Fitting a helical minibinder to a glutaredoxin family protein

The surface we are looking at is a patch of helices on a glutaredoxin family protein from an unclassified Pseudoalteromonas. Proline, methionine, isoleucine and aromatic side chains make its middle oily, while lysines and other polar residues line its rim. Covering it is a minibinder of 63 residues.

Here is the target: MSNLESSLRVELFYKEYCPFCKMVVKYINHQELNVELRETSLVSEYNEELVKEGGKKQVPCLKIIQAGNKTKWLYESMDIITYLKKHAAKLKLVE

And here is the starting binder: RERAAEFLEEFLEFLSREDLEEIKEIAEEFLERGADGDDDEEADGNYEFMKFFYELIKRKLES

In silico complex, binder last:
Amino acid sequence: MSNLESSLRVELFYKEYCPFCKMVVKYINHQELNVELRETSLVSEYNEELVKEGGKKQVPCLKIIQAGNKTKWLYESMDIITYLKKHAAKLKLVE
Amino acid sequence: RERAAEFLEEFLEFLSREDLEEIKEIAEEFLERGADGDDDEEADGNYEFMKFFYELIKRKLES
């Protein structure tokens, strides 16, 4: 149970044909980060969640799920990459 | 803004030539739509940022 605070979960809402989204996705892949990818143009359910819960239909957007059901929505590709870089150790897909 | 440029240059070092080509093509489409006055993209800062990033990508590919 104590691992909940050390087990950071992040989900990326993105679109395949968005250059800002590609920046984030390429970074995630090169750094081998455990990020769940949610393509909003293919799955309307993801787009609906982004708008209703996140407040904007803008992508890329990082949904940050922290301990205690604390959810943050981070917009802007550079801010997202900065966040992922800062927290990479917690997000690494380790062997 | 200088941190943004430094960040992007460092970021580009991670990408393969194939990745750079892919992003370049998508960036061109994004900028072309904005140049047509399409208001689907409300963030003017995103357009200017992508223009800058696109120029960096081109420089990297031509190096």

All the structures and effects come from computer prediction, and none has been checked by experiment.

At the start, the binder's first helix lays F7 and F11 across the target's M23, Y27, M78 and I81. Its second helix offers acidic residues to the target's K22 and K26, and its third covers the target's F20 and M23. Each variant is made from the best design so far, which we call the template, and is compared with it.

Variant 1. We begin with F14M and F30Y. In the binder, F14 makes a backbone hydrogen bond to the target's H30, and F30 rests on the target's P19 and F20. Predicted affinity is essentially unchanged, so the template stays. M14 keeps the hydrogen bond and adds packing against the target's Y27 and H30, while Y30 covers the same residues as before. Both mutations may be tolerated, or their effects may cancel.

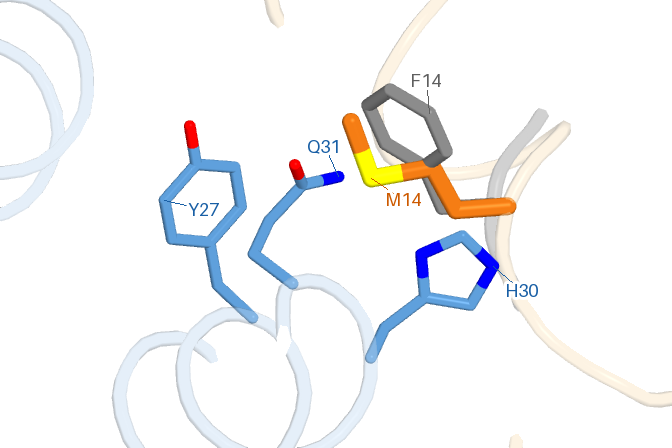
F14M beside the target's Y27, H30 and Q31, with the old side chain in gray, the new one in orange and target residues in blue. Here and below, any dashes link polar atoms that lie close in one sampled model; some don't hold up in repeat predictions, and the text doesn't count them.

Variant 2. Next come F7V and N46D. The binder's F7 lies against the target's M78 and I81, and its N46, in the third helix, touches the target's F20. Predicted affinity increases, and this becomes the template. The binder shifts: V7 retains only I81, D46 meets the target's Q58, and binder L8 reaches the target's M23 and I81. The gain may come from this resettling, but we cannot assign it to either mutation.

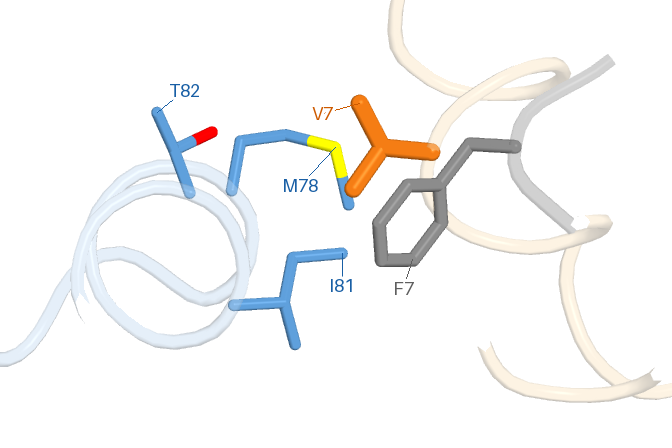
F7V with the target's M78, I81 and T82.

Variant 3. Now take L12S and I23Y. The binder's L12, in the first helix, touches the target's M23, while its I23, in the second, sits among the target's P19, K22, M23 and K26. Predicted affinity decreases sharply, and we keep the template. The binder can no longer be placed reliably, so we have no new contacts to read. Serine may remove useful nonpolar packing, or the tyrosine hydroxyl may be hard to accommodate here.

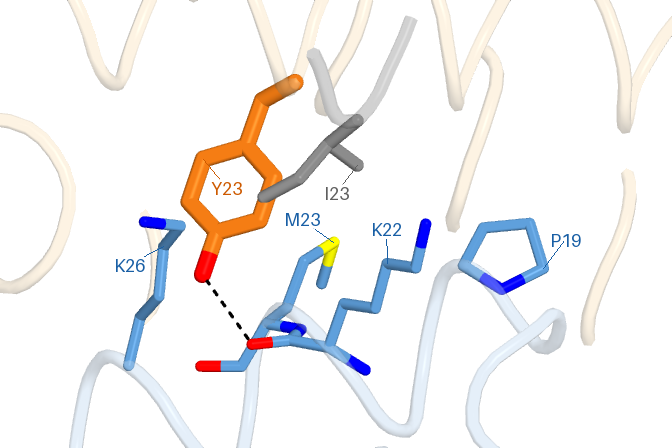
I23Y among the target's P19, K22, M23 and K26.

Variant 4. This one combines I26Y, D40I, D46S and F53Y. Binder I26 touches the target's Y17, P19 and K22, and D40 sits in a loop without a lasting partner. Binder D46 meets the target's Q58, and F53 covers the target's P19, F20 and M23. The result is a decrease in predicted affinity, and none is kept. Y26 loses Y17, Y53 loses P19, and neither I40 nor S46 holds on to the target. Thinner packing around P19 plausibly outweighs a new backbone hydrogen bond between binder E42 and target V59.

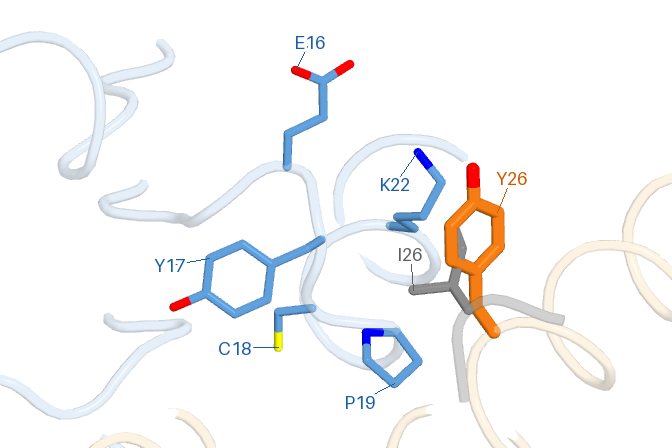
I26Y near the target's E16, Y17, C18, P19 and K22.

Variant 5. Consider V7F, L12V, F14M and I23F. Binder V7 touches the target's I81, L12 the target's M23, and F14 the target's Y27 and Q31, while I23 occupies the site we saw earlier. Predicted affinity increases, and all four mutations enter the template. With the binder shifted, the restored F7 spans the target's M23, Y27, M78 and I81. M14 lies on the target's Y27 and H30, F23 lies on its K22, M23 and K26, and V12 leaves the interface. Binder R3 now packs against the target's M78, forms a salt bridge with D79 and hydrogen-bonds to T82. Broad aromatic coverage and this polar anchor probably help, although no mutation is isolated.

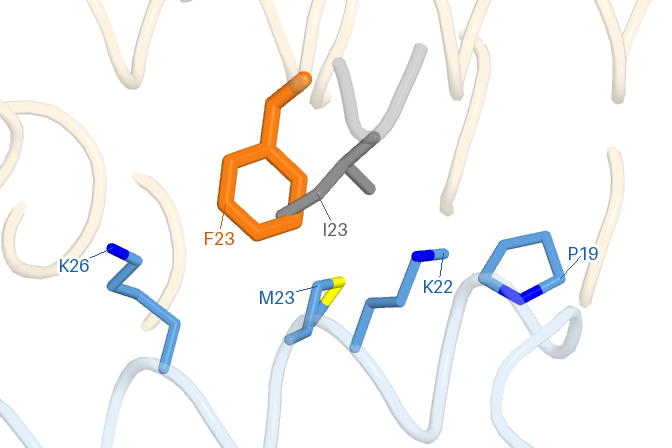
I23F with the target's P19, K22, M23 and K26.

Variant 6. E6R and D39V replace acidic residues in the binder's first helix and a loop, neither in regular contact with the target. Predicted affinity holds level, and the template stands. The new side chains find no partners either, which may be why these changes of charge matter so little.

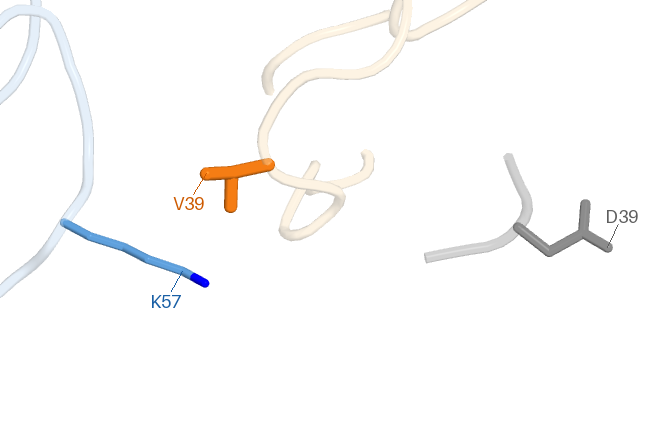
D39V and the target's K57, with the old binder laid onto the new pose.

Variant 7. We turn to L8M and L15K. Binder L8 only grazes the target's M23, and L15, in the loop after the first helix, leans on the target's K26. There is a large decrease in predicted affinity, and the pair is dropped. No trustworthy arrangement of the complex emerges. Putting a lysine beside K26 could exchange packing for charge repulsion, though L8M may contribute too.

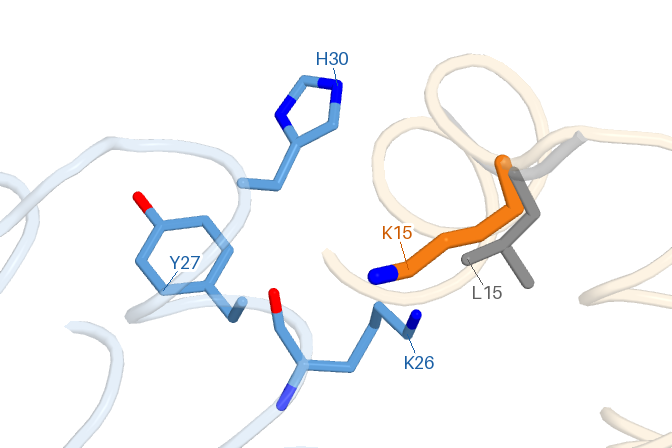
L15K near the target's K26, Y27 and H30, with the variant laid onto the earlier design's pose.

Variant 8. Here is a single mutation, D19W, at a second-helix residue that forms a salt bridge with the target's K26. Predicted affinity decreases steeply, so aspartate stays. Where this variant would sit is uncertain. A likely explanation is that a bulky indole fits poorly where a small polar group met the lysine.

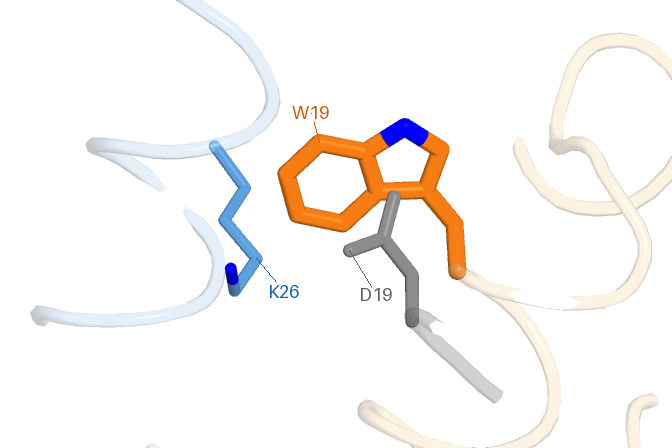
D19W beside the target's K26.

Variant 9. R1S changes the binder's first residue, which has no persistent contact with the target. Predicted affinity increases, and serine joins the template. S1 makes no lasting contact either, so the contacts do not explain this result.

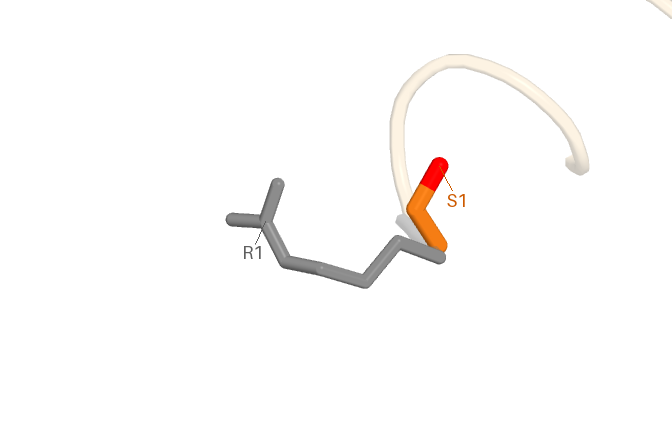
R1S, with no target residue close enough to be drawn.

Variant 10. Now we have L8F, F11S, F23Y and F49Y. Binder L8 brushes the target's M23, a residue that all three phenylalanines touch. F11 also covers the target's K26 and Y27, F23 its K22 and K26, and F49 its F20 and M78. Predicted affinity decreases greatly, and the template is retained. In a shifted complex, S11 is out of contact, F8 packs against M23, Y23 hydrogen-bonds to the backbone of M23 and Y27, and Y49 trades M23 for the target's S77. Losing the F11 ring is a plausible cause, as is burying hydroxyls, and the new hydrogen bonds apparently do not compensate.

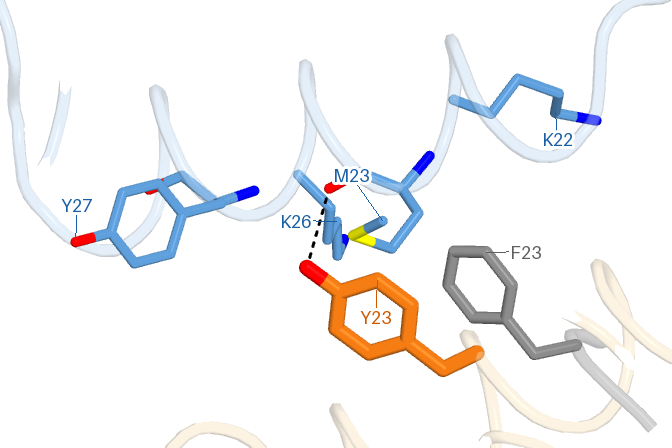
F23Y with the target's K22, M23, K26 and Y27.

Variant 11. The mutations here are L8G, F11H, M14Q and F30I. Binder L8 and F11 start as just described, with M14 on the target's Y27 and H30 and F30 on its P19 and F20. We see a large decrease in predicted affinity and carry nothing forward. The binder docks differently: G8 and Q14 have no stable partners, H11 touches the target's M78, and I30 lies among its P19, K22, M23 and K26. Stripping nonpolar surface from the first helix, and adding a helix-weakening glycine, may undo the original fit.

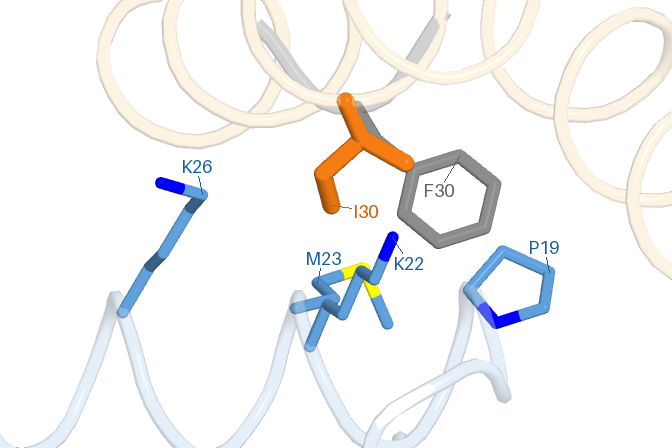
F30I and the target's P19, K22, M23 and K26, with the old binder laid onto the new pose.

Variant 12. D19N replaces the binder aspartate that pairs with the target's K26. Predicted affinity scarcely moves, and the template keeps D19. Asparagine hydrogen-bonds to the lysine and packs against it. Set beside D19W, this suggests that a compact polar side chain matters more here than a negative charge.

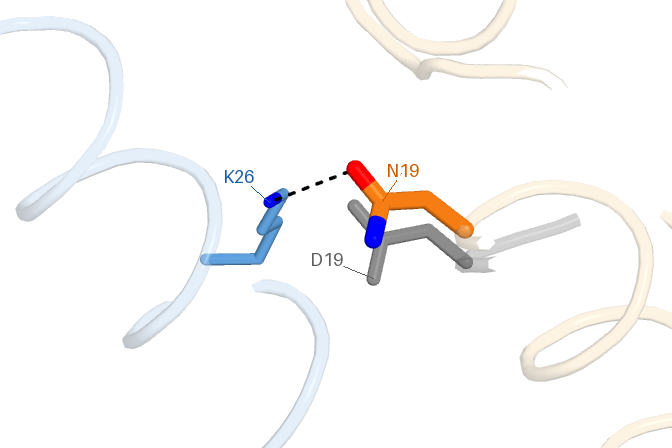
D19N beside the target's K26.

Variant 13. A43S adds a hydroxyl to a third-helix residue that does not engage the target. There is no appreciable change in predicted affinity, and alanine remains. Serine also stays out of the interface, which probably accounts for the tolerance.

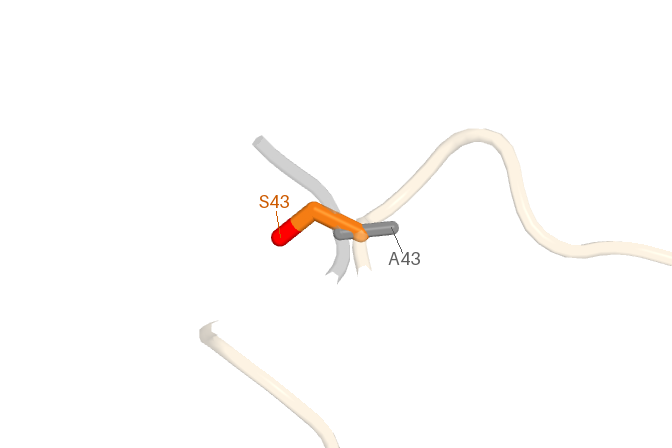
A43S, with no target residue near enough to appear.

Variant 14. With F49H we alter the binder ring that bridges the target's F20, M23 and M78. Predicted affinity decreases, so phenylalanine stays. Histidine keeps F20 but loses both methionines, and binder R3 lets go of the target's D79 and T82. Since this mutation comes alone, we can attribute the loss to it. The smaller, more polar ring seems a poor match for this oily spot.

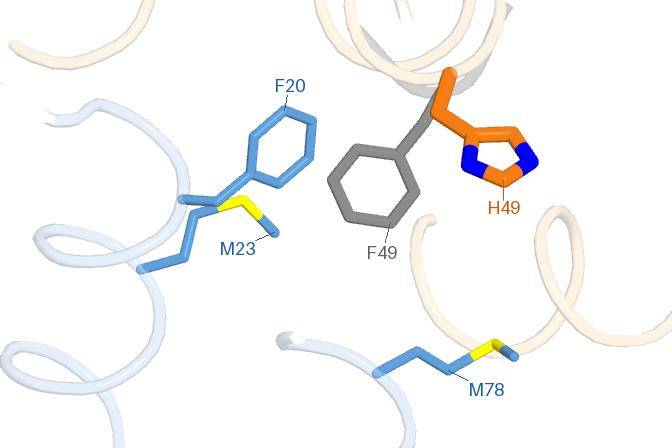
F49H with the target's F20, M23 and M78.

Variant 15. E42A now accompanies F49H. Binder E42, in the third helix, has no regular target partner, and F49 bridges the residues just named. Predicted affinity again decreases relative to the template, which we keep. A42 makes no lasting contact and H49 reaches only the target's F20, so the missing methionine packing is again the likely cause.

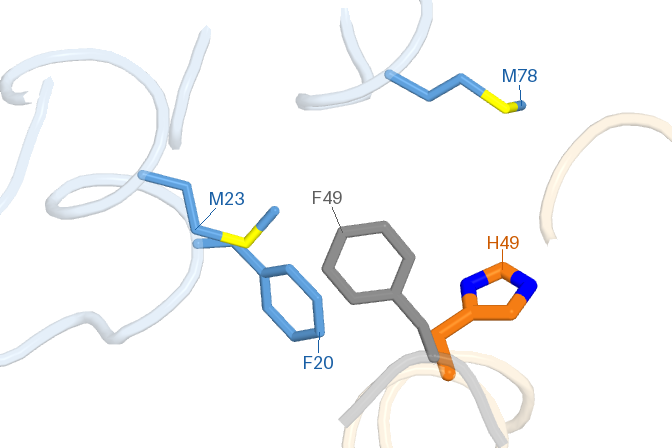
F49H in this variant, beside the target's F20, M23 and M78.

Variant 16. Take F30Y with I57A. Binder F30 covers the target's P19 and F20, while I57, in the third helix, is outside the interface. This pair decreases predicted affinity and is set aside. Y30 keeps P19 but loses F20, and A57 remains out of contact. F30Y appeared in variant 1 with no net penalty, so I57A may be loosening the binder's own packing, or tyrosine may suit this template less well.

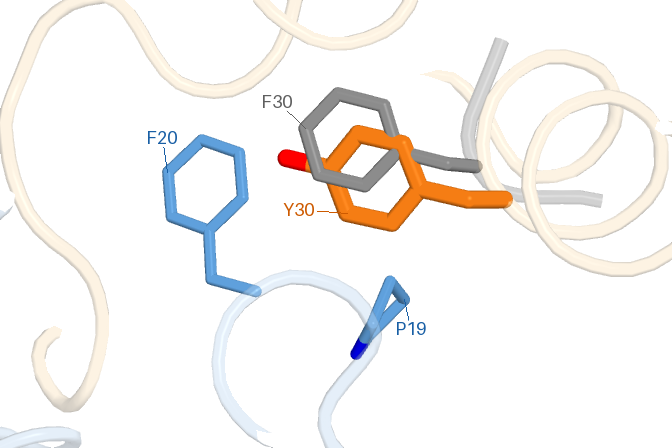
F30Y beside the target's P19 and F20.

The best design overall is therefore variant 9, which differs from the start by R1S, L12V, F14M, I23F and N46D. Its predicted affinity is far higher than the starting binder's, and its interface is modelled with confidence.

Here is its sequence: SERAAEFLEEFVEMLSREDLEEFKEIAEEFLERGADGDDDEEADGDYEFMKFFYELIKRKLES

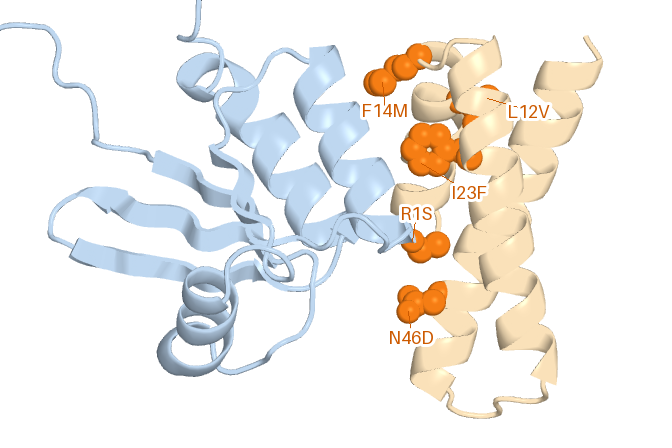
The whole final complex, with the target in pale blue, the binder in pale orange and side chains that differ from the start as orange spheres.

So what does this target want? The predictions favor a continuous nonpolar face over its P19, F20, M23, Y27, M78 and I81. The binder supplies that with phenylalanines at 7, 11, 23, 30, 49 and 53, supported by M14, I26 and M50. The evidence is cleanest for F49, since the other rings change only in combination.

At the rim, the favored design sets binder R3 against the target's D79 and T82, and binder E10 against the target's K85. Beside the target's K26, the predictions favor leucine at binder position 15 and a compact polar residue, aspartate or asparagine, at 19. They argue against tryptophan at 19, histidine at 49 and, less certainly, lysine at 15 or polar groups at 11 and 23.